Researcher: The binder covers a mostly helical surface of a bacterial Abi-like protein, where hydrophobic side chains lie among lysines and polar groups. The binder itself is a minibinder of 64 residues.

Target: MNSTQLNQIFQTLSFERMQTYENKTKTREQAVELYLWNAQISGAFLFPLHICEVTIRNAIAEILYTQYGSNWVNNHMFINSLPNHPKPKYNQRTDLDKATKQHTLNYIPKIIPELNFVFWQAMLTQRHDTRLWNSQFQLIFPHANLSRSVQKNREHLHNDLDIVRRLRNRIAHHEPIFDEKLLSIYNKIIKIIGYRCQETANWVASHQTVTTLIAQKPKI

Starting binder: MLTPEERATLEEALRRLEAGEDDDDNPTQIKAVDILNRAGFRGDSAAEIMDFIRKLLAADDEAR

The two are predicted to dock like this:
Amino acid sequence: MNSTQLNQIFQTLSFERMQTYENKTKTREQAVELYLWNAQISGAFLFPLHICEVTIRNAIAEILYTQYGSNWVNNHMFINSLPNHPKPKYNQRTDLDKATKQHTLNYIPKIIPELNFVFWQAMLTQRHDTRLWNSQFQLIFPHANLSRSVQKNREHLHNDLDIVRRLRNRIAHHEPIFDEKLLSIYNKIIKIIGYRCQETANWVASHQTVTTLIAQKPKI
Amino acid sequence: MLTPEERATLEEALRRLEAGEDDDDNPTQIKAVDILNRAGFRGDSAAEIMDFIRKLLAADDEAR
Repeated sequence: MNSTQLNQIFQTLSFERMQTYENKTKTREQAVELYLWNAQISGAFLFPLHICEVTIRNAIAEILYTQYGSNWVNNHMFINSLPNHPKPKYNQRTDLDKATKQHTLNYIPKIIPELNFVFWQAMLTQRHDTRLWNSQFQLIFPHANLSRSVQKNREHLHNDLDIVRRLRNRIAHHEPIFDEKLLSIYNKIIKIIGYRCQETANWVASHQTVTTLIAQKPKI
Repeated sequence: MLTPEERATLEEALRRLEAGEDDDDNPTQIKAVDILNRAGFRGDSAAEIMDFIRKLLAADDEAR
């Protein structure tokens, strides 16, 4: 690639955006290679991330159905169990209200997709131990580590999902992820899916391209 | 049963991890992760990886 081609690419992607990659490389050609790889690995993560999010969402929706009934989004006990933090903190109760308000007939299958990943992650907090997790965690996540207590498993899952969610957000915003512990985060994703279903984890592991692309990371 | 290549990969990955070499972009580590996940591994820490490798190697020894 010649200097004219490199300059046209830098101008199109913006010099400011490319500076992050230049700071980690010795030449502009290497910066373009790293940028390309960062975009490719970001795309490769979307499949495992998608399955992870759907797995967690559906598992938690199942426990909510069991505990609060078929109309759990309107159940007063459930709504009051959610924190109602003033701005700028995340407000889980407001998010539920917004999602419910968008649907005139309270169709749970249509409300569930309107709730962001952070809503489902926030269900994995200590405040829900008594009603949900102490009795139902092992039923919902039958392959979680049996040598740990339910509370430790729930806490580990919450913290692992926080790491996974932060990576997902960086990918969604087209941010650099080349400096993340990508193999470790990939393993967390497979582990989390496997807590719910080993065959689904195997299926994802067999079709993903994350590990191939990590092996192809440009040497800098 | 592990192929000879798979066994060699897991043995080297175990040696590296026991020595404290936990580099996410090492080719042997990446290959080992693929082998482990196909064998049903569901962990993400160095300690968990080492334990699972030891179990696979022990099972391979018994199958011989």

Where do they meet?

Modeller: Mainly along target residues K181 to A215, which face the binder's second helix and the loops on either side. All structures and outcomes here are computed, with no assay behind them. Each step is compared with the parent, the best design so far, and every substitution is in the binder.

Researcher: What does D24→K do?

Modeller: It is predicted to be damaging. Binder loop residue D24 hydrogen-bonds to the backbone of target L182, L183 and S184, and lies against K181 and L183. With lysine, no reliable pose emerges. A carboxylate suits backbone NH groups, whereas lysine cannot accept their hydrogen bonds and may be repelled by K181.

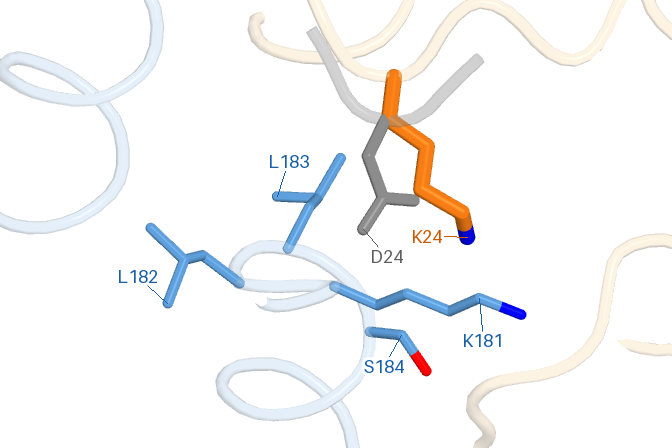
D24→K beside target K181 to S184, with the old side chain gray, the new one orange and target residues blue. These views use one predicted model apiece and draw its polar contacts as dashes; the description keeps to bonds found in a majority of the models.

Researcher: And Q29→R + I30→T + R42→D?

Modeller: That is expected to hurt badly, leaving the binder's placement uncertain. In the parent's second helix, Q29 grazes target L183 and I30 rests on T211, I214 and A215. Loop residue R42 lies across target I190, K191 and A201 and hydrogen-bonds to Q198 and N202. Lost hydrophobic contact is plausible, but no single substitution can be blamed.

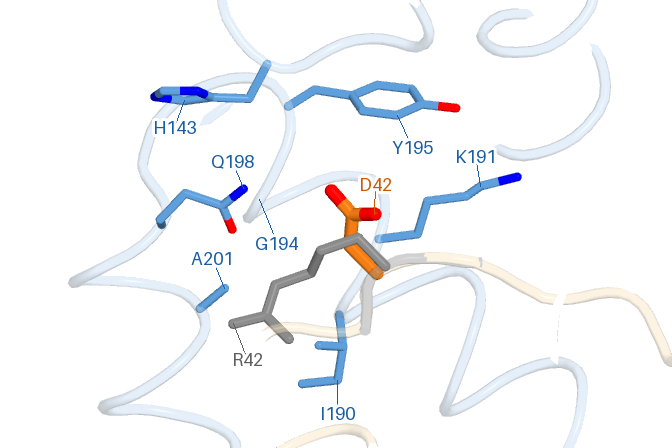
R42→D, laid onto the parent's pose, near target I190, K191, Q198 and A201.

Researcher: How about I30→S + N37→L + D44→Y?

Modeller: The set is computed to be strongly unfavorable, with no dependable pose. It removes I30's hydrophobic bulk, helix residue N37's hydrogen bond to target N187, and loop residue D44's salt bridges to target K188 and K191. Any of these could matter.

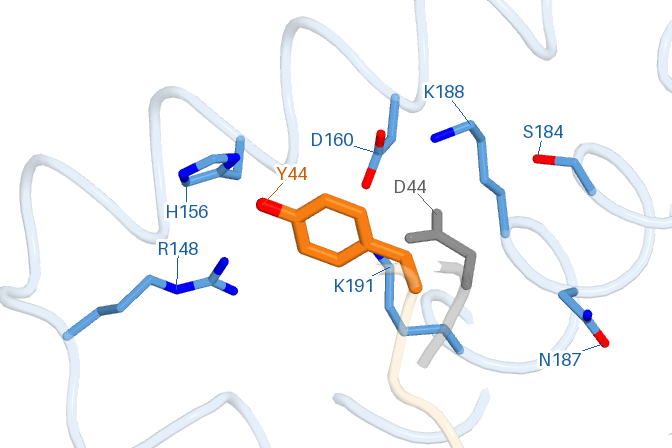
D44→Y, laid onto the parent's pose, near target D160, N187, K188 and K191.

Researcher: What about D24→E + R42→Y + F52→A?

Modeller: This is a far better predicted binder and becomes the parent. E24 keeps aspartate's backbone hydrogen bonds. Y42 gives up arginine's bonds to target Q198 and N202 and lies on I190, K191 and G194, perhaps helped by having no positive charge beside K191. Position 52, in the third helix, has no consistent target contact before or after.

Elsewhere, binder V33 reaches target N187, N37 meets I190, and D44's backbone bonds to S184, while D34 loses a hydrogen bond to T211. The credit belongs to the set as a whole.

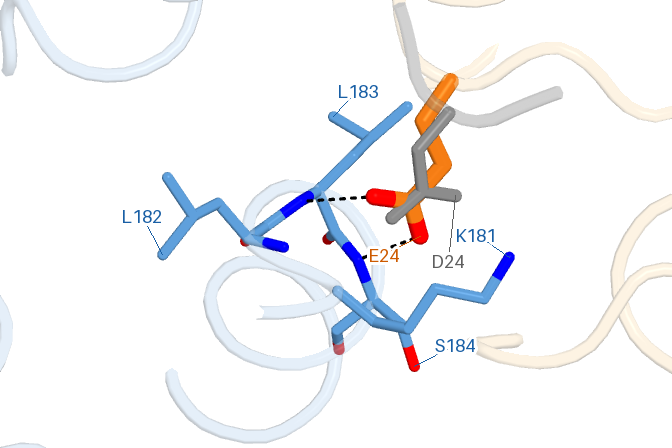
D24→E beside target K181, L182, L183 and S184.

Researcher: On that parent, what does N37→W do?

Modeller: It is predicted to be severely damaging. Asparagine bonds to target N187 while touching I190, and tryptophan yields no trustworthy pose. Its large ring probably cannot fit there.

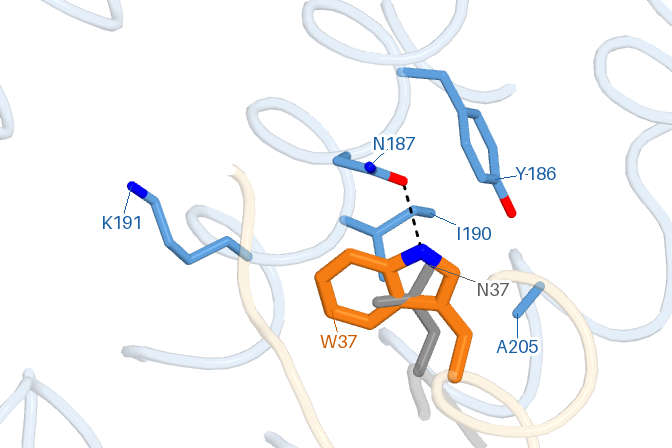
N37→W near target Y186, N187 and I190.

Researcher: And N37→V?

Modeller: It is expected to hurt. Valine retains contact with target I190 but cannot hydrogen-bond to N187, suggesting that packing alone does not replace the amide.

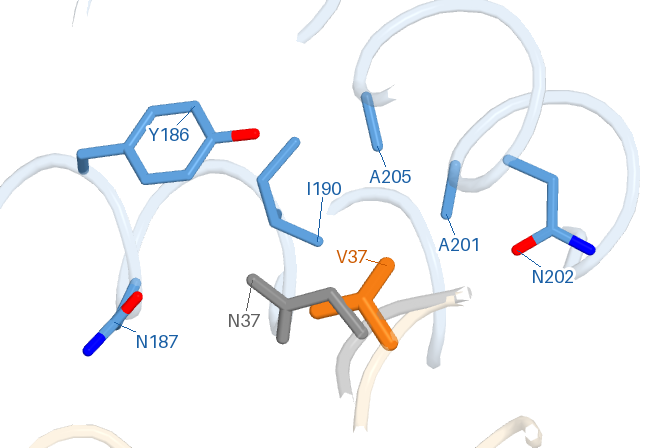
N37→V near target N187, I190 and A205.

Researcher: And N37→A?

Modeller: That is a much poorer predicted binder. Alanine loses the N187 bond and only brushes target I190 and A205. New contacts elsewhere, including binder D34's bond to T211, do not compensate. Asparagine seems to supply both the right size and a polar partner.

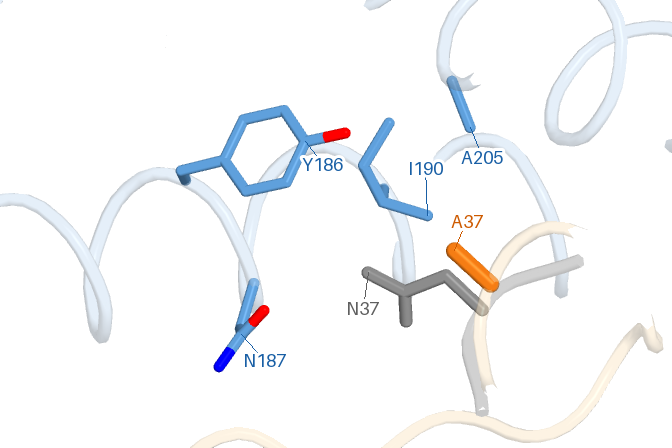
N37→A near target Y186, N187, I190 and A205.

Researcher: What happens with D34→E?

Modeller: It is computed to be unfavorable. D34, in the second helix, only skims target Q208 and T211, whereas the longer glutamate touches and hydrogen-bonds to T211. Binder D25 also gains a salt bridge to target K217. However, N37 trades its N187 and I190 contacts for a bond to Y186, and D44 loses its backbone bond to S184. The local gains may cost more valuable contacts.

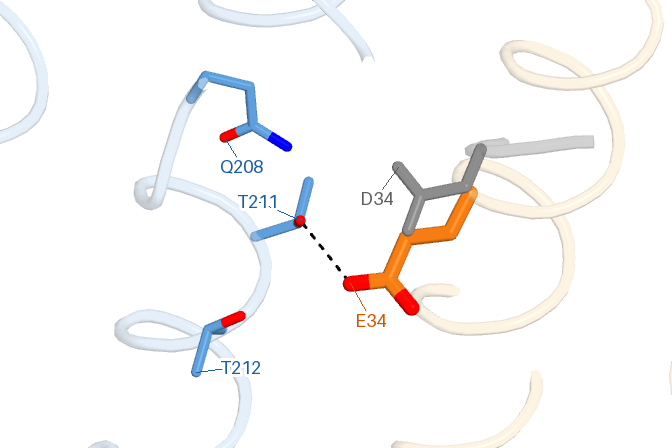
D34→E near target Q208, T211 and T212.

Researcher: How does R38→M fare?

Modeller: It is predicted to be advantageous and is carried forward. From the second helix, arginine hardly reaches target N202, while methionine settles against N202, A205 and S206. Binder D34 also regains its bond to T211. An uncharged side chain probably lies more easily on these small or neutral residues.

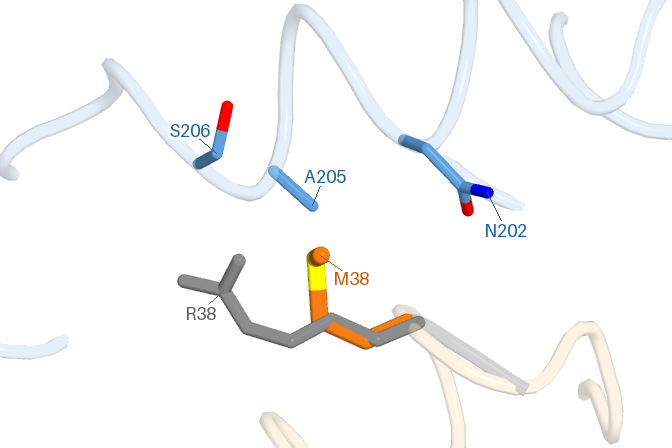
R38→M near target N202, A205 and S206.

Researcher: What of V33→Y?

Modeller: This makes a poorer predicted binder. Tyrosine touches target L183 and N187 just as valine does, but binder D34 loses T211 and M38 loses A205. The added bulk may push the second helix away from the target.

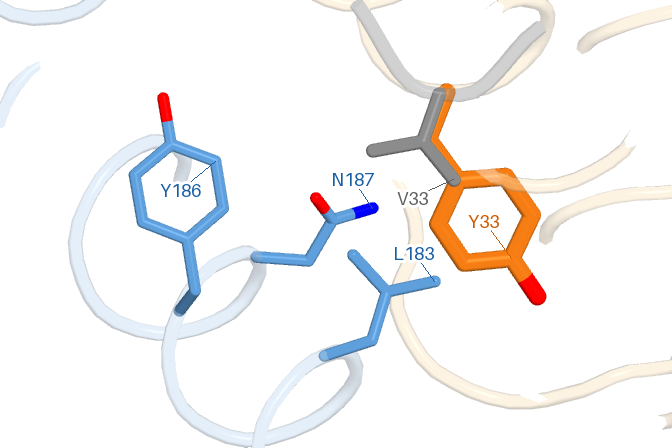
V33→Y near target L183, Y186 and N187.

Researcher: And E24→Y?

Modeller: It is expected to hurt greatly. The hydrogen bonds to the target's L182–S184 backbone disappear, and tyrosine merely rests on S184. Binder N37 also loses N187 and I190. As with lysine, removing the carboxylate appears to release an anchor.

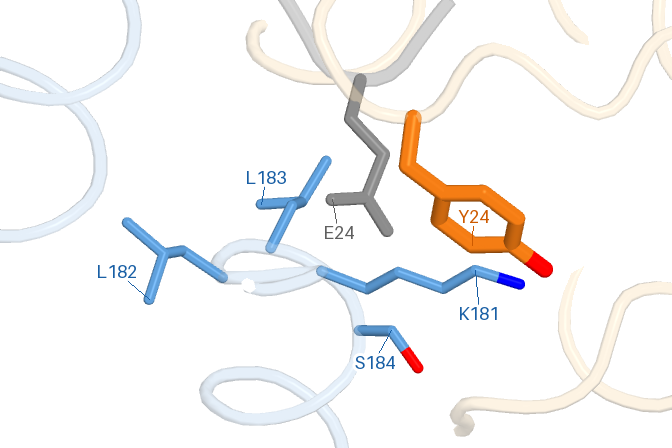
E24→Y beside target K181 to S184.

Researcher: What does D44→Y do by itself?

Modeller: It is computed to be very unfavorable, and the pose becomes unreliable. Aspartate sits close to the like-charged target D160, but forms salt bridges with K188 and K191. Those attractions likely outweigh the repulsion, though tyrosine's size could also be at fault.

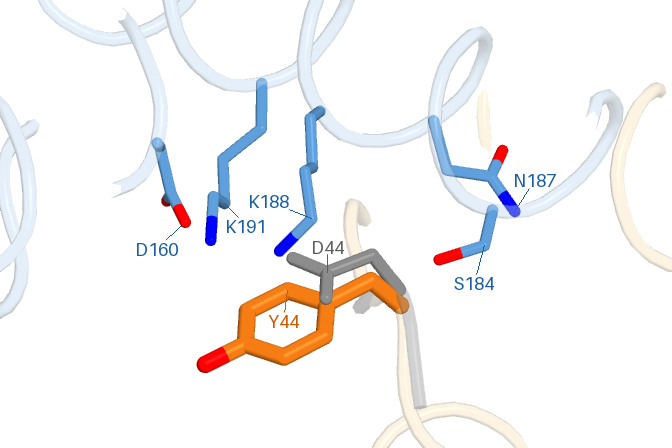
D44→Y near target D160, K188 and K191.

Researcher: How about V33→A?

Modeller: It is expected to help, and this design becomes the parent. Alanine keeps target L183 and lets go of N187. Binder E48, in the third helix, gains a salt bridge to K191, while G43 loses a backbone bond to N187 and D44 no longer presses on S184. The contacts give no clear explanation, but together with the tyrosine result, the outcome suggests that less bulk lets the helix sit better.

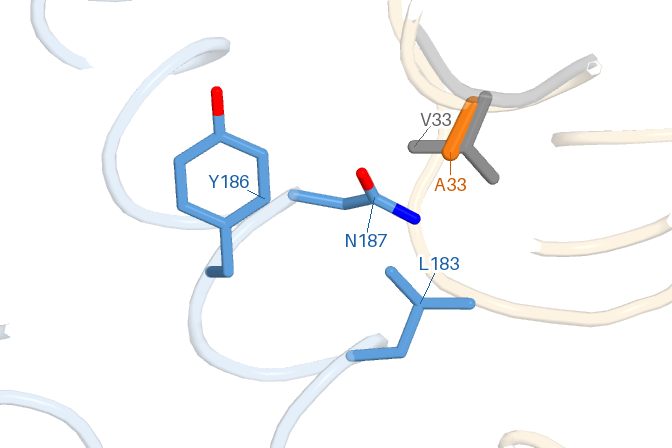
V33→A near target L183, Y186 and N187.

Researcher: And A33→G + M38→F + Y42→I?

Modeller: The combination is predicted to be highly damaging, with no well-defined pose. Glycine removes the methyl touching target L183 and may loosen the helix. Phenylalanine puts a rigid ring by A205, and isoleucine replaces the ring lying on I190, K191, G194 and A201. Their effects cannot be separated.

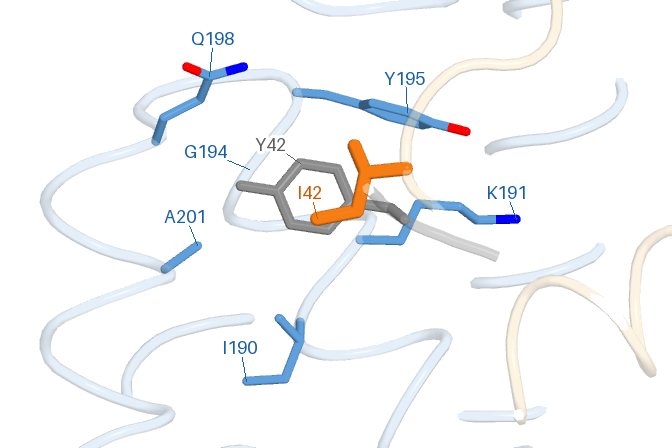
Y42→I near target I190, K191, G194 and A201.

Researcher: What about M38→H?

Modeller: It is predicted to be tolerated, with little change, so methionine stays. Histidine keeps target A205, loses N202 and hydrogen-bonds to S206. Meanwhile, binder A33 loses L183 and D34 loses T211. The new polar contact may roughly offset the losses.

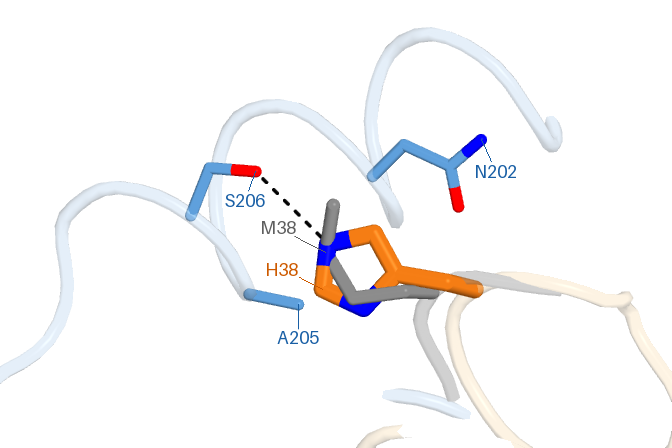
M38→H near target N202, A205 and S206.

Researcher: What comes of I30→F + A33→L + Y42→N?

Modeller: A far poorer predicted binder, without a convincing pose. The set enlarges the side chains facing target I214 and L183 and shrinks the one covering I190 and G194. Crowding and lost packing are both possible.

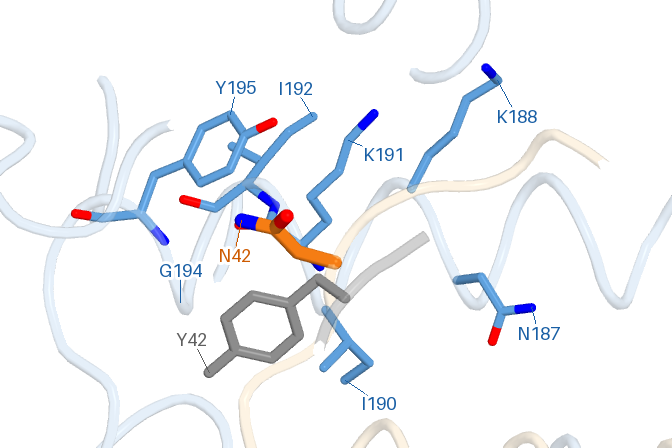
Y42→N, laid onto the parent's pose, near target I190, K191 and G194.

Researcher: And I30→F alone?

Modeller: It is computed to be strongly unfavorable, enough by itself to leave the pose uncertain. Isoleucine nestles against target T211, I214 and A215. Phenylalanine is hydrophobic too, so size or shape is the likely problem.

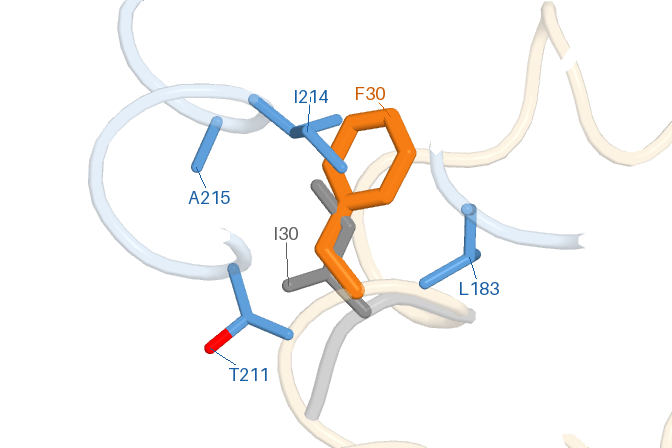
I30→F near target L183, T211, I214 and A215.

Researcher: What does E24→D do?

Modeller: It is expected to make little difference, and E24 stays. Aspartate packs less against target S184 but preserves the backbone hydrogen bonds. Either acid seems to serve, which suggests that the earlier three-substitution gain owes more to R42→Y, F52→A or both.

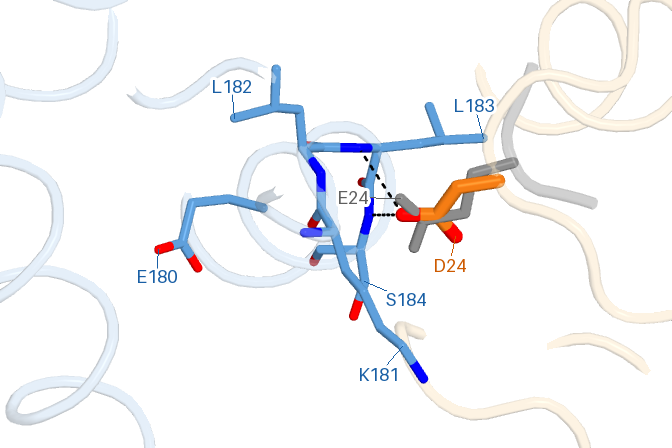
E24→D beside target E180 to S184.

Researcher: Which design is best overall?

Modeller: The one carrying D24→E + V33→A + R38→M + R42→Y + F52→A. It is a far better predicted binder than the start, with a confidently modelled interface.

Final binder: MLTPEERATLEEALRRLEAGEDDEDNPTQIKAADILNMAGFYGDSAAEIMDAIRKLLAADDEAR

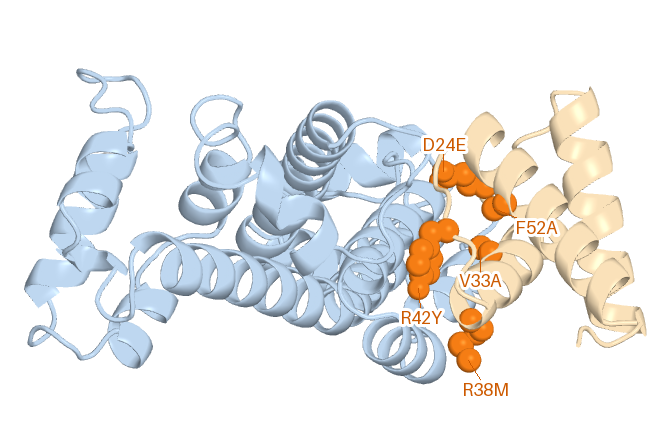
The whole final complex, with the target pale blue, the binder pale orange and side chains that differ from the start as orange spheres.

Researcher: So what does this target want from a binder?

Modeller: The predictions favor an acid at binder position 24 for the target's L182–S184 backbone, and aspartate at 44 for K188 and K191. Along the second helix, they favor isoleucine at 30 against T211, I214 and A215, a small alanine at 33 by L183, aspartate at 34 by T211, and asparagine at 37 for N187 and I190. Methionine or histidine suits 38, beside A205 and S206. Tyrosine at 42 covers I190, K191, G194 and A201, though its contribution is never isolated.

They disfavor lysine or tyrosine at 24, aromatic bulk at 30, 33, 37 or 44, lengthening the acid at 34, and giving up the amide at 37.